The target is a ChrR-like cupin domain-containing protein from Sphingomonas crocodyli, possibly a single domain of it, with the sequence: MRGMTIDDRALDYVTGALSPQERDTVARDRLSDRQLDTAIRDWETKLAPLADTRESPPAPKGLFDRIAQGVAREREAMAGKTVSPFDEAEWRVLSPGVETRQLWSAQTFMYRCEPGATLPSHVHTDTENLIVISGDCVIGGRALRTGDWYSAPPGTEDLDVRTTAGCVLLVQYTA

The starting design is a 63-residue minibinder with the sequence: MTLLKKFGYYIKKYGLSSKKAEIFLLVILAYLKDPTEESLLKAIKKFKASPNVRGAIIDLLAS

Co-folded model of the target and the binder:
Amino acid sequence: MRGMTIDDRALDYVTGALSPQERDTVARDRLSDRQLDTAIRDWETKLAPLADTRESPPAPKGLFDRIAQGVAREREAMAGKTVSPFDEAEWRVLSPGVETRQLWSAQTFMYRCEPGATLPSHVHTDTENLIVISGDCVIGGRALRTGDWYSAPPGTEDLDVRTTAGCVLLVQYTA
Amino acid sequence: MTLLKKFGYYIKKYGLSSKKAEIFLLVILAYLKDPTEESLLKAIKKFKASPNVRGAIIDLLAS
Repeated sequence: MRGMTIDDRALDYVTGALSPQERDTVARDRLSDRQLDTAIRDWETKLAPLADTRESPPAPKGLFDRIAQGVAREREAMAGKTVSPFDEAEWRVLSPGVETRQLWSAQTFMYRCEPGATLPSHVHTDTENLIVISGDCVIGGRALRTGDWYSAPPGTEDLDVRTTAGCVLLVQYTA
Repeated sequence: MTLLKKFGYYIKKYGLSSKKAEIFLLVILAYLKDPTEESLLKAIKKFKASPNVRGAIIDLLAS
């Protein structure tokens, strides 16, 4: 989320994108937070060329119109739709070596597992559906690979999910 | 408004993370060094500027 990381705070400070109160807070915090101070100094160095420049050169209007039309066309095409890129996802630590990422519902999510991780079994009241997105996993001694899927109705034996090389799994609970 | 302040304004407008803001910066710097259409398009492609970054670039340069 924008504004939550040390880098985001540092960038907002250097560009002047903070209220006076927020700026005062960052100015105080950098005195005791070495990572924040370093981030501010790094951004000041990177942005120095922009601080010395009063006006950018004008760009050809026809070029910007084509690029702008492409951006607007994409926005229109995506209206009412949701895209969540994998490489921009926010992952939450669920347990050691296991992160989770909610998708389009609380019943649909991904696990990202480090090599050697185990997802312990849990009793569930809905059907557990699982597909291997990448890597390897073993469920109840059965090896699964990318594209393989597994479905466990409630009342069946709960099995641990293990990985040797690490994996990414999609899980969906359905009634 | 200085170019630095415009840069900060469009980062907030487009909700750019620090990583995307760095791409935004790199494309702007390439354009300032060589203010041609070819240079701008080349930098956009080289740094793989996302649609939101491209929108920020266009708005900043047009402002």

The site is largely helical. Binder helices 1 and 2 cover a nonpolar patch around the target's L47 and L50, bordered by the charged D8 and K46. The end of helix 2 meets a proline-rich target loop at P57, and helices 3 and 4 lie against the target's L63, F64 and I67.

Nothing here is measured: every structure and outcome is a prediction. Each variant is built on, and compared with, the best design so far, called the incumbent. All changes are made in the binder.

## N52E

In the N52E variant, predicted recognition of the target is intact. N52, in helix 4, only grazes the target's R75. Glutamate could in principle pair with that arginine, but it forms no stable contact, which suggests a peripheral position. The starting design remains the incumbent.

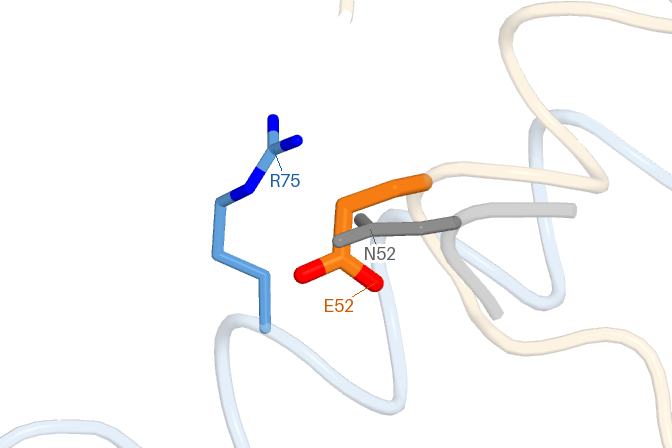
N52E near the target's R75, with the old side chain in gray, the new one in orange and target residues in blue. The close-ups each come from a single predicted structure, whose polar contacts are dashed; some don't hold up in repeat predictions, and the text doesn't count them.

## L3K

L3K leaves predicted affinity about as it is. L3, in helix 1, rests on the target's L50 and T53 and shares a backbone hydrogen bond with T53. Lysine gives up T53 but keeps L50, presumably through its aliphatic stem, and bonds to the backbone of the target's R54. The exchange appears even and is not kept.

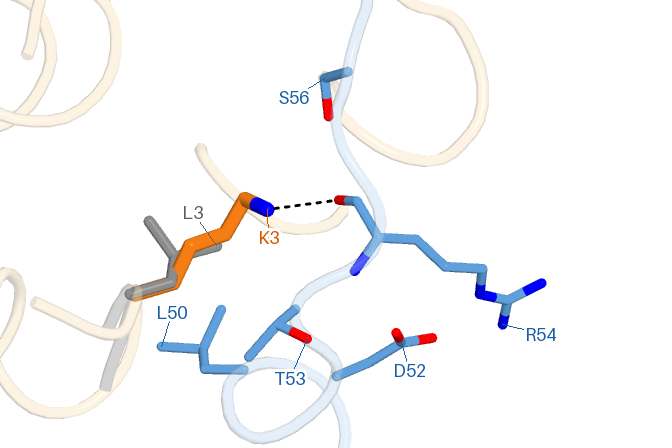
L3K with the target's L50, T53 and R54.

## I11V and Y14Q

Modeling suggests that with I11V and Y14Q the binder gains affinity. Both helix 1 positions actually lose contact: valine only brushes the target's L11, which isoleucine packs against, and glutamine drops the tyrosine's marginal touch on the target's R75.

Elsewhere, the binder's K12 gains a salt bridge to the target's D12, and the binder's R54 settles on the target's I67 and V71. The benefit may therefore be indirect, and neither change can be credited alone. This variant becomes the incumbent.

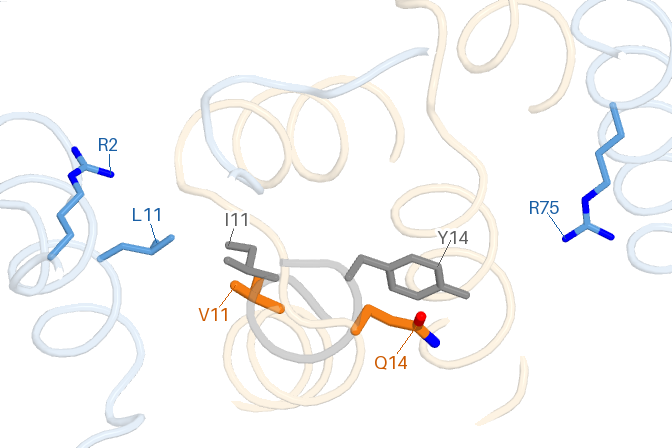
I11V and Y14Q with the target's R2, L11 and R75.

## M1W and F7I

With M1W and F7I, predicted affinity worsens sharply. Terminal residue 1 scarcely reaches the target's R54 as either methionine or tryptophan. F7, in helix 1, spans the target's L47 and L50, whereas isoleucine reaches only L50, and the binder's L3 and L4 lose their own hold on L50. Losing the ring plausibly loosens this hydrophobic cluster, although the pair does not isolate that effect. Both changes are discarded.

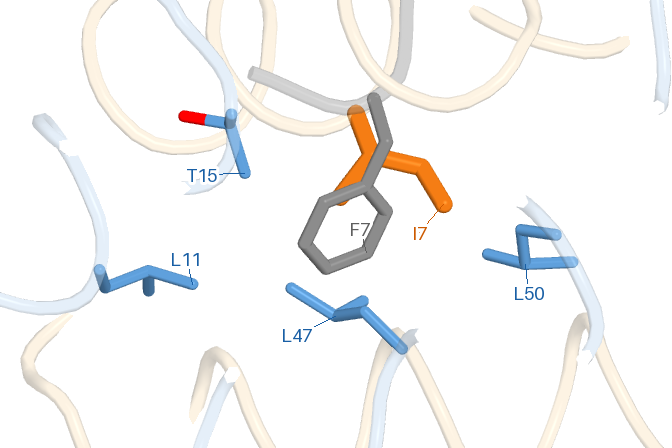
F7I with the target's L11, T15, L47 and L50.

## F7L

Should F7L be adopted, the target is expected to be held more weakly. Leucine, like isoleucine, keeps the target's L50 but misses L47. With no other change present, this suggests that hydrophobicity is insufficient here and that the reach of the aromatic ring matters. F7 stays.

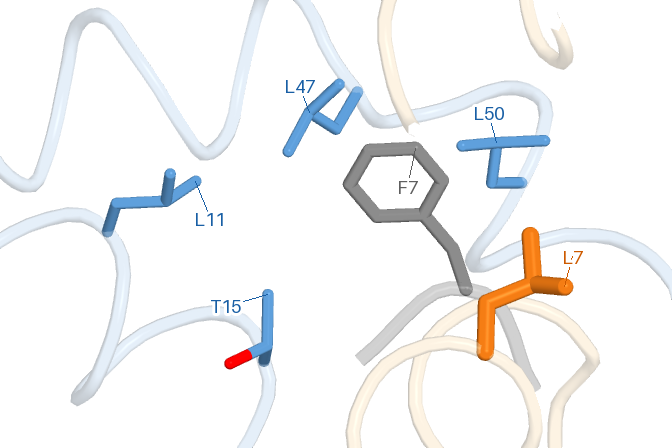
F7L with the target's L11, T15, L47 and L50.

## L4I and Y31F

In the variant with L4I and Y31F, modeled recognition is essentially preserved. Isoleucine in helix 1 meets the same target residues as L4 (T15, L47, L50 and A51), though a backbone hydrogen bond to L50 disappears.

Y31, in helix 2, lies on the target's P57 and P60 and bonds to the backbone of P58. Phenylalanine, lacking the hydroxyl, instead packs against the target's L63, F64 and I67. New nonpolar contact may offset the lost loop contacts. The incumbent stands.

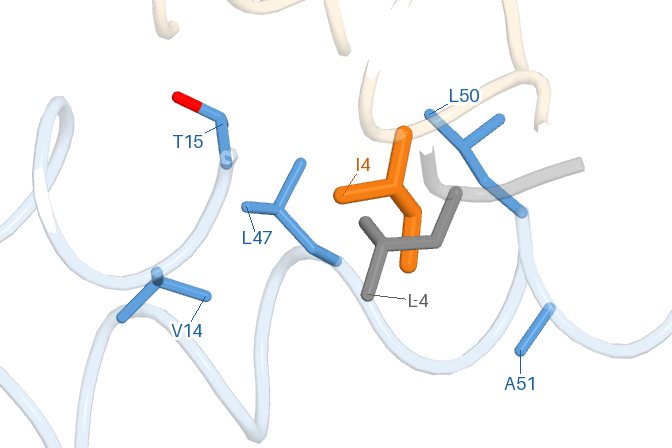
L4I with the target's V14, T15, L47, L50 and A51.

## L41Q

L41Q greatly weakens predicted affinity. In the incumbent, L41 of helix 3 only skims the target's R66 and I67, and glutamine makes no lasting contact. Yet the binder shifts on the target: its Y31 loses P57 and P58, and its E37 loses P60. Leucine may support the helical packing that positions these residues, a role poorly suited to a polar amide. The change is dropped.

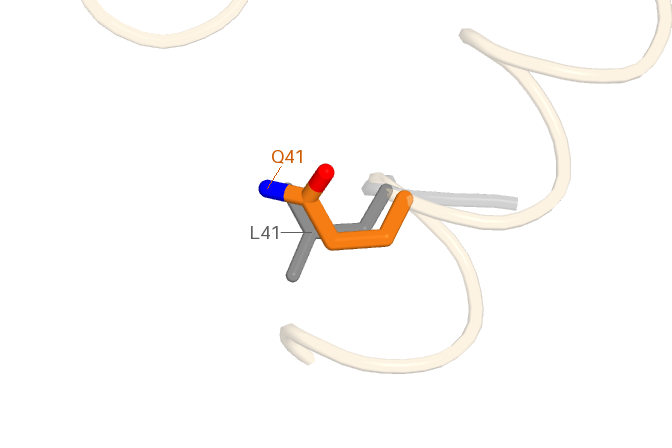
L41Q with the old binder laid onto the new pose and no target residue close enough to be drawn.

## L3E and L41N

Modeling suggests that L3E with L41N costs the binder much of its affinity. Glutamate retains only a faint touch on the target's L50, giving up the leucine's contacts with T53 and S56. Asparagine at 41 has no stable target partner. The binder shifts again, and its Y31 and E37 lose the same loop contacts as with L41Q. A polar residue at 41 could thus explain the result, leaving the share of L3E unknown. Neither is kept.

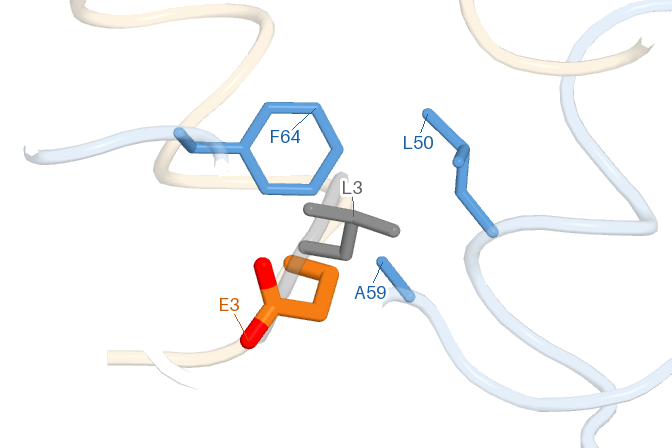
L3E with the target's L50, A59 and F64, the old binder laid onto the new pose.

## L3Q and R54K

With L3Q and R54K, predicted affinity is maintained. Glutamine keeps the target's L50 and T53, and replaces the backbone bond to T53 with hydrogen bonds to the target's S56 and R54 backbone. In binder helix 4, lysine packs on the target's I67 and V71 as arginine does, but lacks its salt bridge to E74. The incumbent is unchanged.

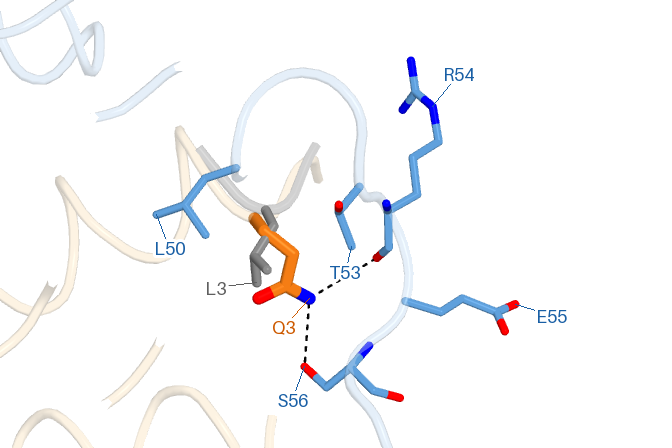
L3Q with the target's L50, T53, R54 and S56.

## R54K

Should R54K be adopted alone, the target is expected to be held about as tightly. Lysine now touches only the target's V71, losing I67 and the E74 salt bridge. The bridge between the binder's K12 and the target's D12 also lapses. Neither ion pair seems essential, perhaps because water competes for exposed charges. Arginine is retained.

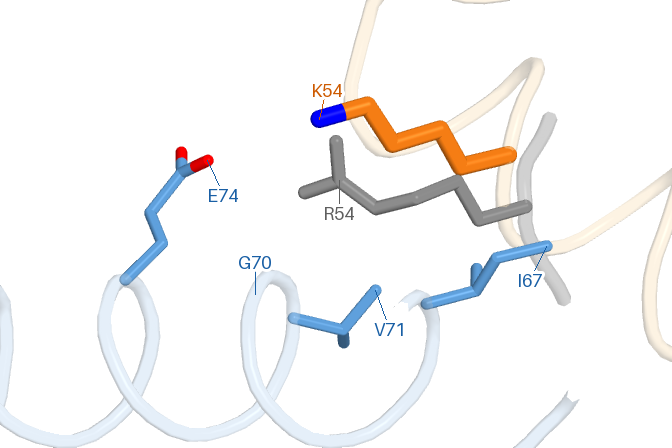
R54K with the target's I67, V71 and E74.

## T2R and K5S

In the variant with T2R and K5S, predicted recognition is much the same. T2, just before helix 1, rests on the target's R54, which the incoming arginine hardly touches. Position 5, in helix 1, only grazes the target's T15 as lysine or serine. Both positions appear peripheral, and the pair is not carried forward.

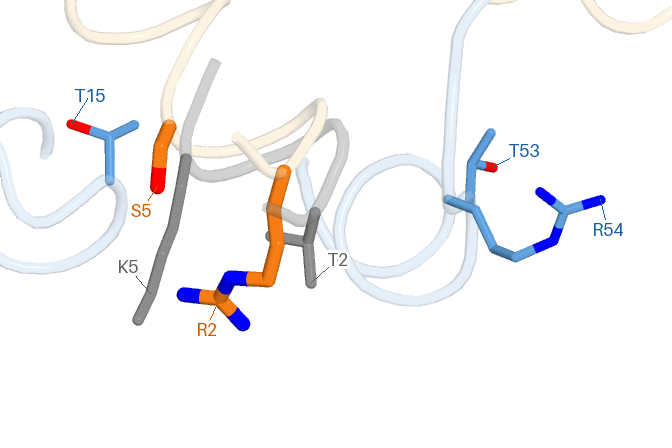
T2R and K5S with the target's T15, T53 and R54.

## L29F

L29F weakens predicted affinity. L29, in helix 2, sits against the target's P49; phenylalanine keeps this contact and adds L50. Meanwhile, the binder's R54 leaves the target's I67 and V71. The ring may crowd an already occupied patch, but the contacts do not clearly explain the loss. Leucine stays.

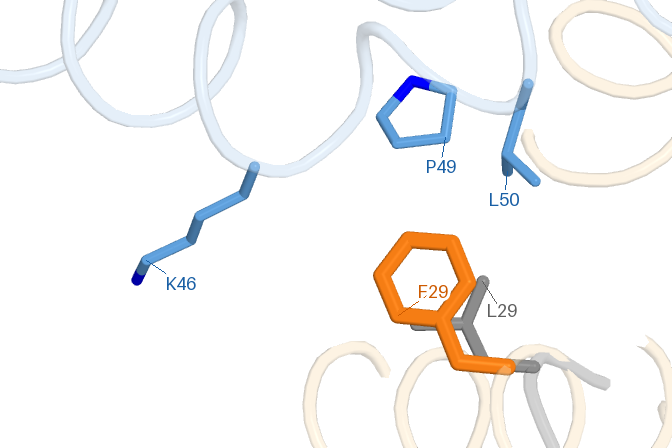
L29F with the target's K46, P49 and L50.

## I58V

Modeling suggests that with I58V the binder retains its affinity. Valine, one carbon smaller, still reaches the target's F64 and I67 from helix 4, so either branched side chain seems adequate. The binder's R54 again leaves I67 and V71, which argues against that loss explaining the L29F result. The incumbent stands.

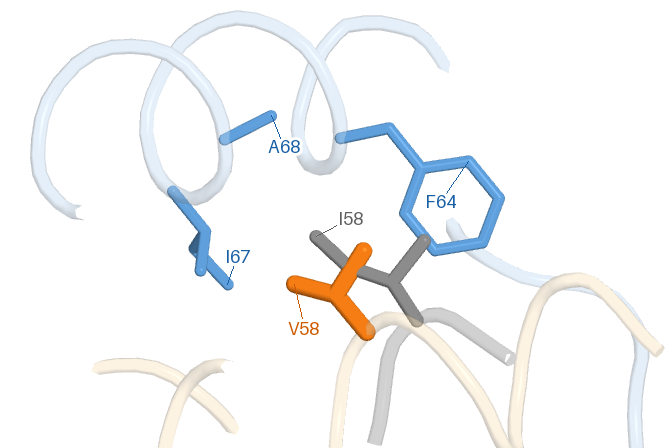
I58V with the target's F64, I67 and A68.

## E37K

With E37K, predicted affinity holds steady. E37, in helix 3, packs against the target's P60 and R66 and forms a salt bridge with R66. Lysine keeps P60 and trades R66 for L63. Tolerance of a charge reversal suggests that packing matters more here than the ion pair. The change is not kept.

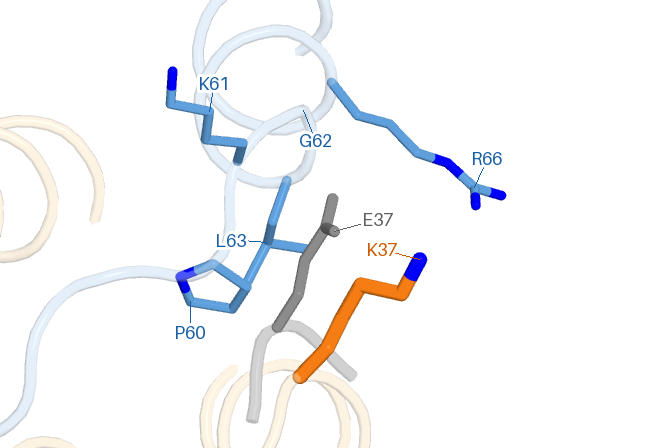
E37K with the target's P60, L63 and R66.

## K12N

Should K12N be adopted, the grip on the target is expected to be similar. K12, in helix 1, pairs with the target's D12 and rests on A17. Asparagine instead hydrogen-bonds to the target's R2 and D12, so one polar arrangement apparently substitutes for another. The incumbent keeps lysine.

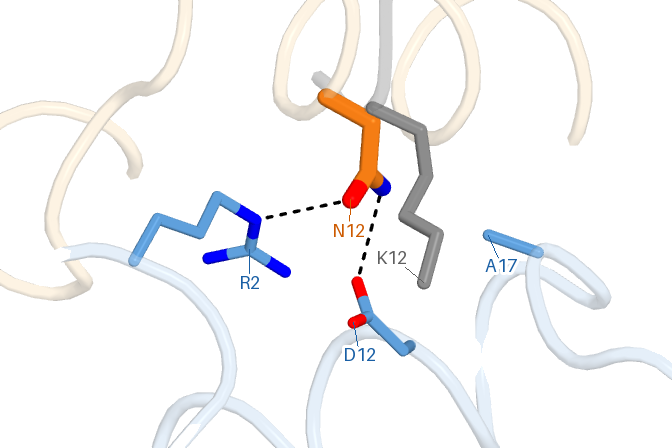
K12N with the target's R2, D12 and A17.

## E37M

In the E37M variant, predicted recognition is better. Methionine forfeits the salt bridge but packs against the target's G62 and L63 as well as P60 and R66, and the binder's L40 gains contact with P60. A flexible, uncharged chain probably suits this largely nonpolar junction of loop and helix better than either charged residue. This variant becomes the incumbent.

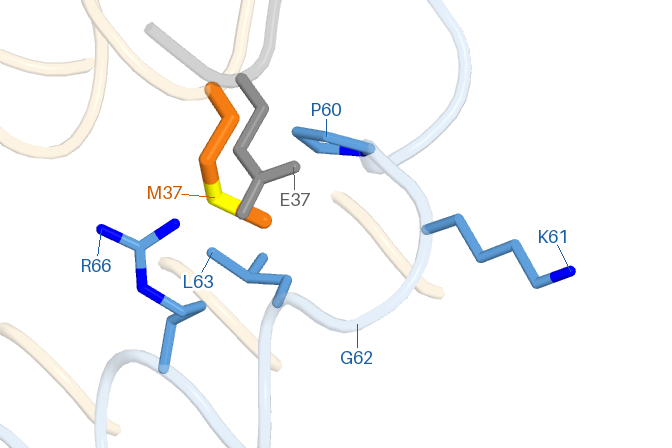
E37M with the target's P60, G62, L63 and R66.

## M37W

M37W severely weakens predicted affinity. Tryptophan keeps the target's P60 and R66 but loses G62 and L63. Farther away, the binder's L3, R54 and L61 lose the target's S56, I67 and A59, respectively. The rigid indole probably cannot follow the surface that methionine fits. Methionine stays.

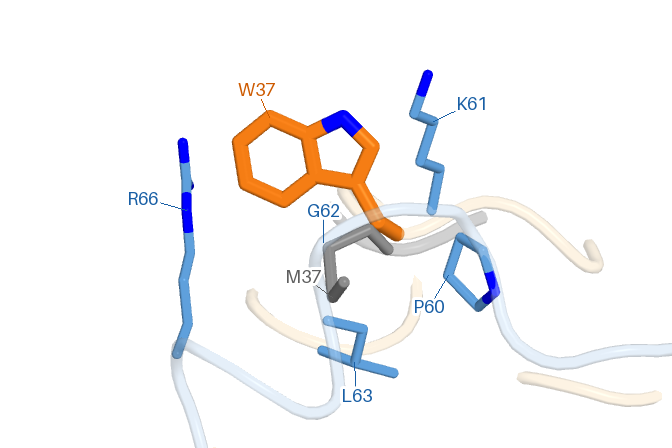
M37W with the target's P60, G62, L63 and R66.

## The resulting design

The best design overall carries I11V, Y14Q and E37M. It is predicted to bind far better than the start, with a confidently modeled interface, and its sequence is: MTLLKKFGYYVKKQGLSSKKAEIFLLVILAYLKDPTMESLLKAIKKFKASPNVRGAIIDLLAS

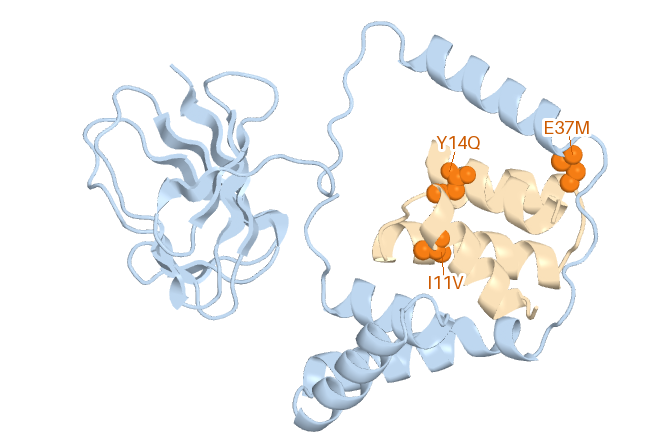
The final complex, with the target in pale blue, the binder in pale orange and the side chains that differ from the start as orange spheres.

## What the target asks of a binder

The predictions favor closely fitted nonpolar side chains in two regions. Over the target's L47 and L50, the binder does best with phenylalanine at 7, flanked by aliphatic residues at 4 and 25, and with leucine at 29 against P49. Along the target's P57 to I67, the predictions favor methionine at 37, an aromatic residue at 31 and isoleucine or valine at 58, with leucine at 41 as a likely support. V11 and Q14 are favored as a pair.

The polar rim appears more forgiving, accepting substitutions at binder positions 12, 52 and 54, while position 3 accepts lysine or glutamine. The binder's S18, K19, K20 and E22 engage the target's D8, D87, E88 and K46, respectively, but their importance is untested. The predictions argue against smaller aliphatic residues at 7, polar residues at 41 and bulky rings at 29 or 37.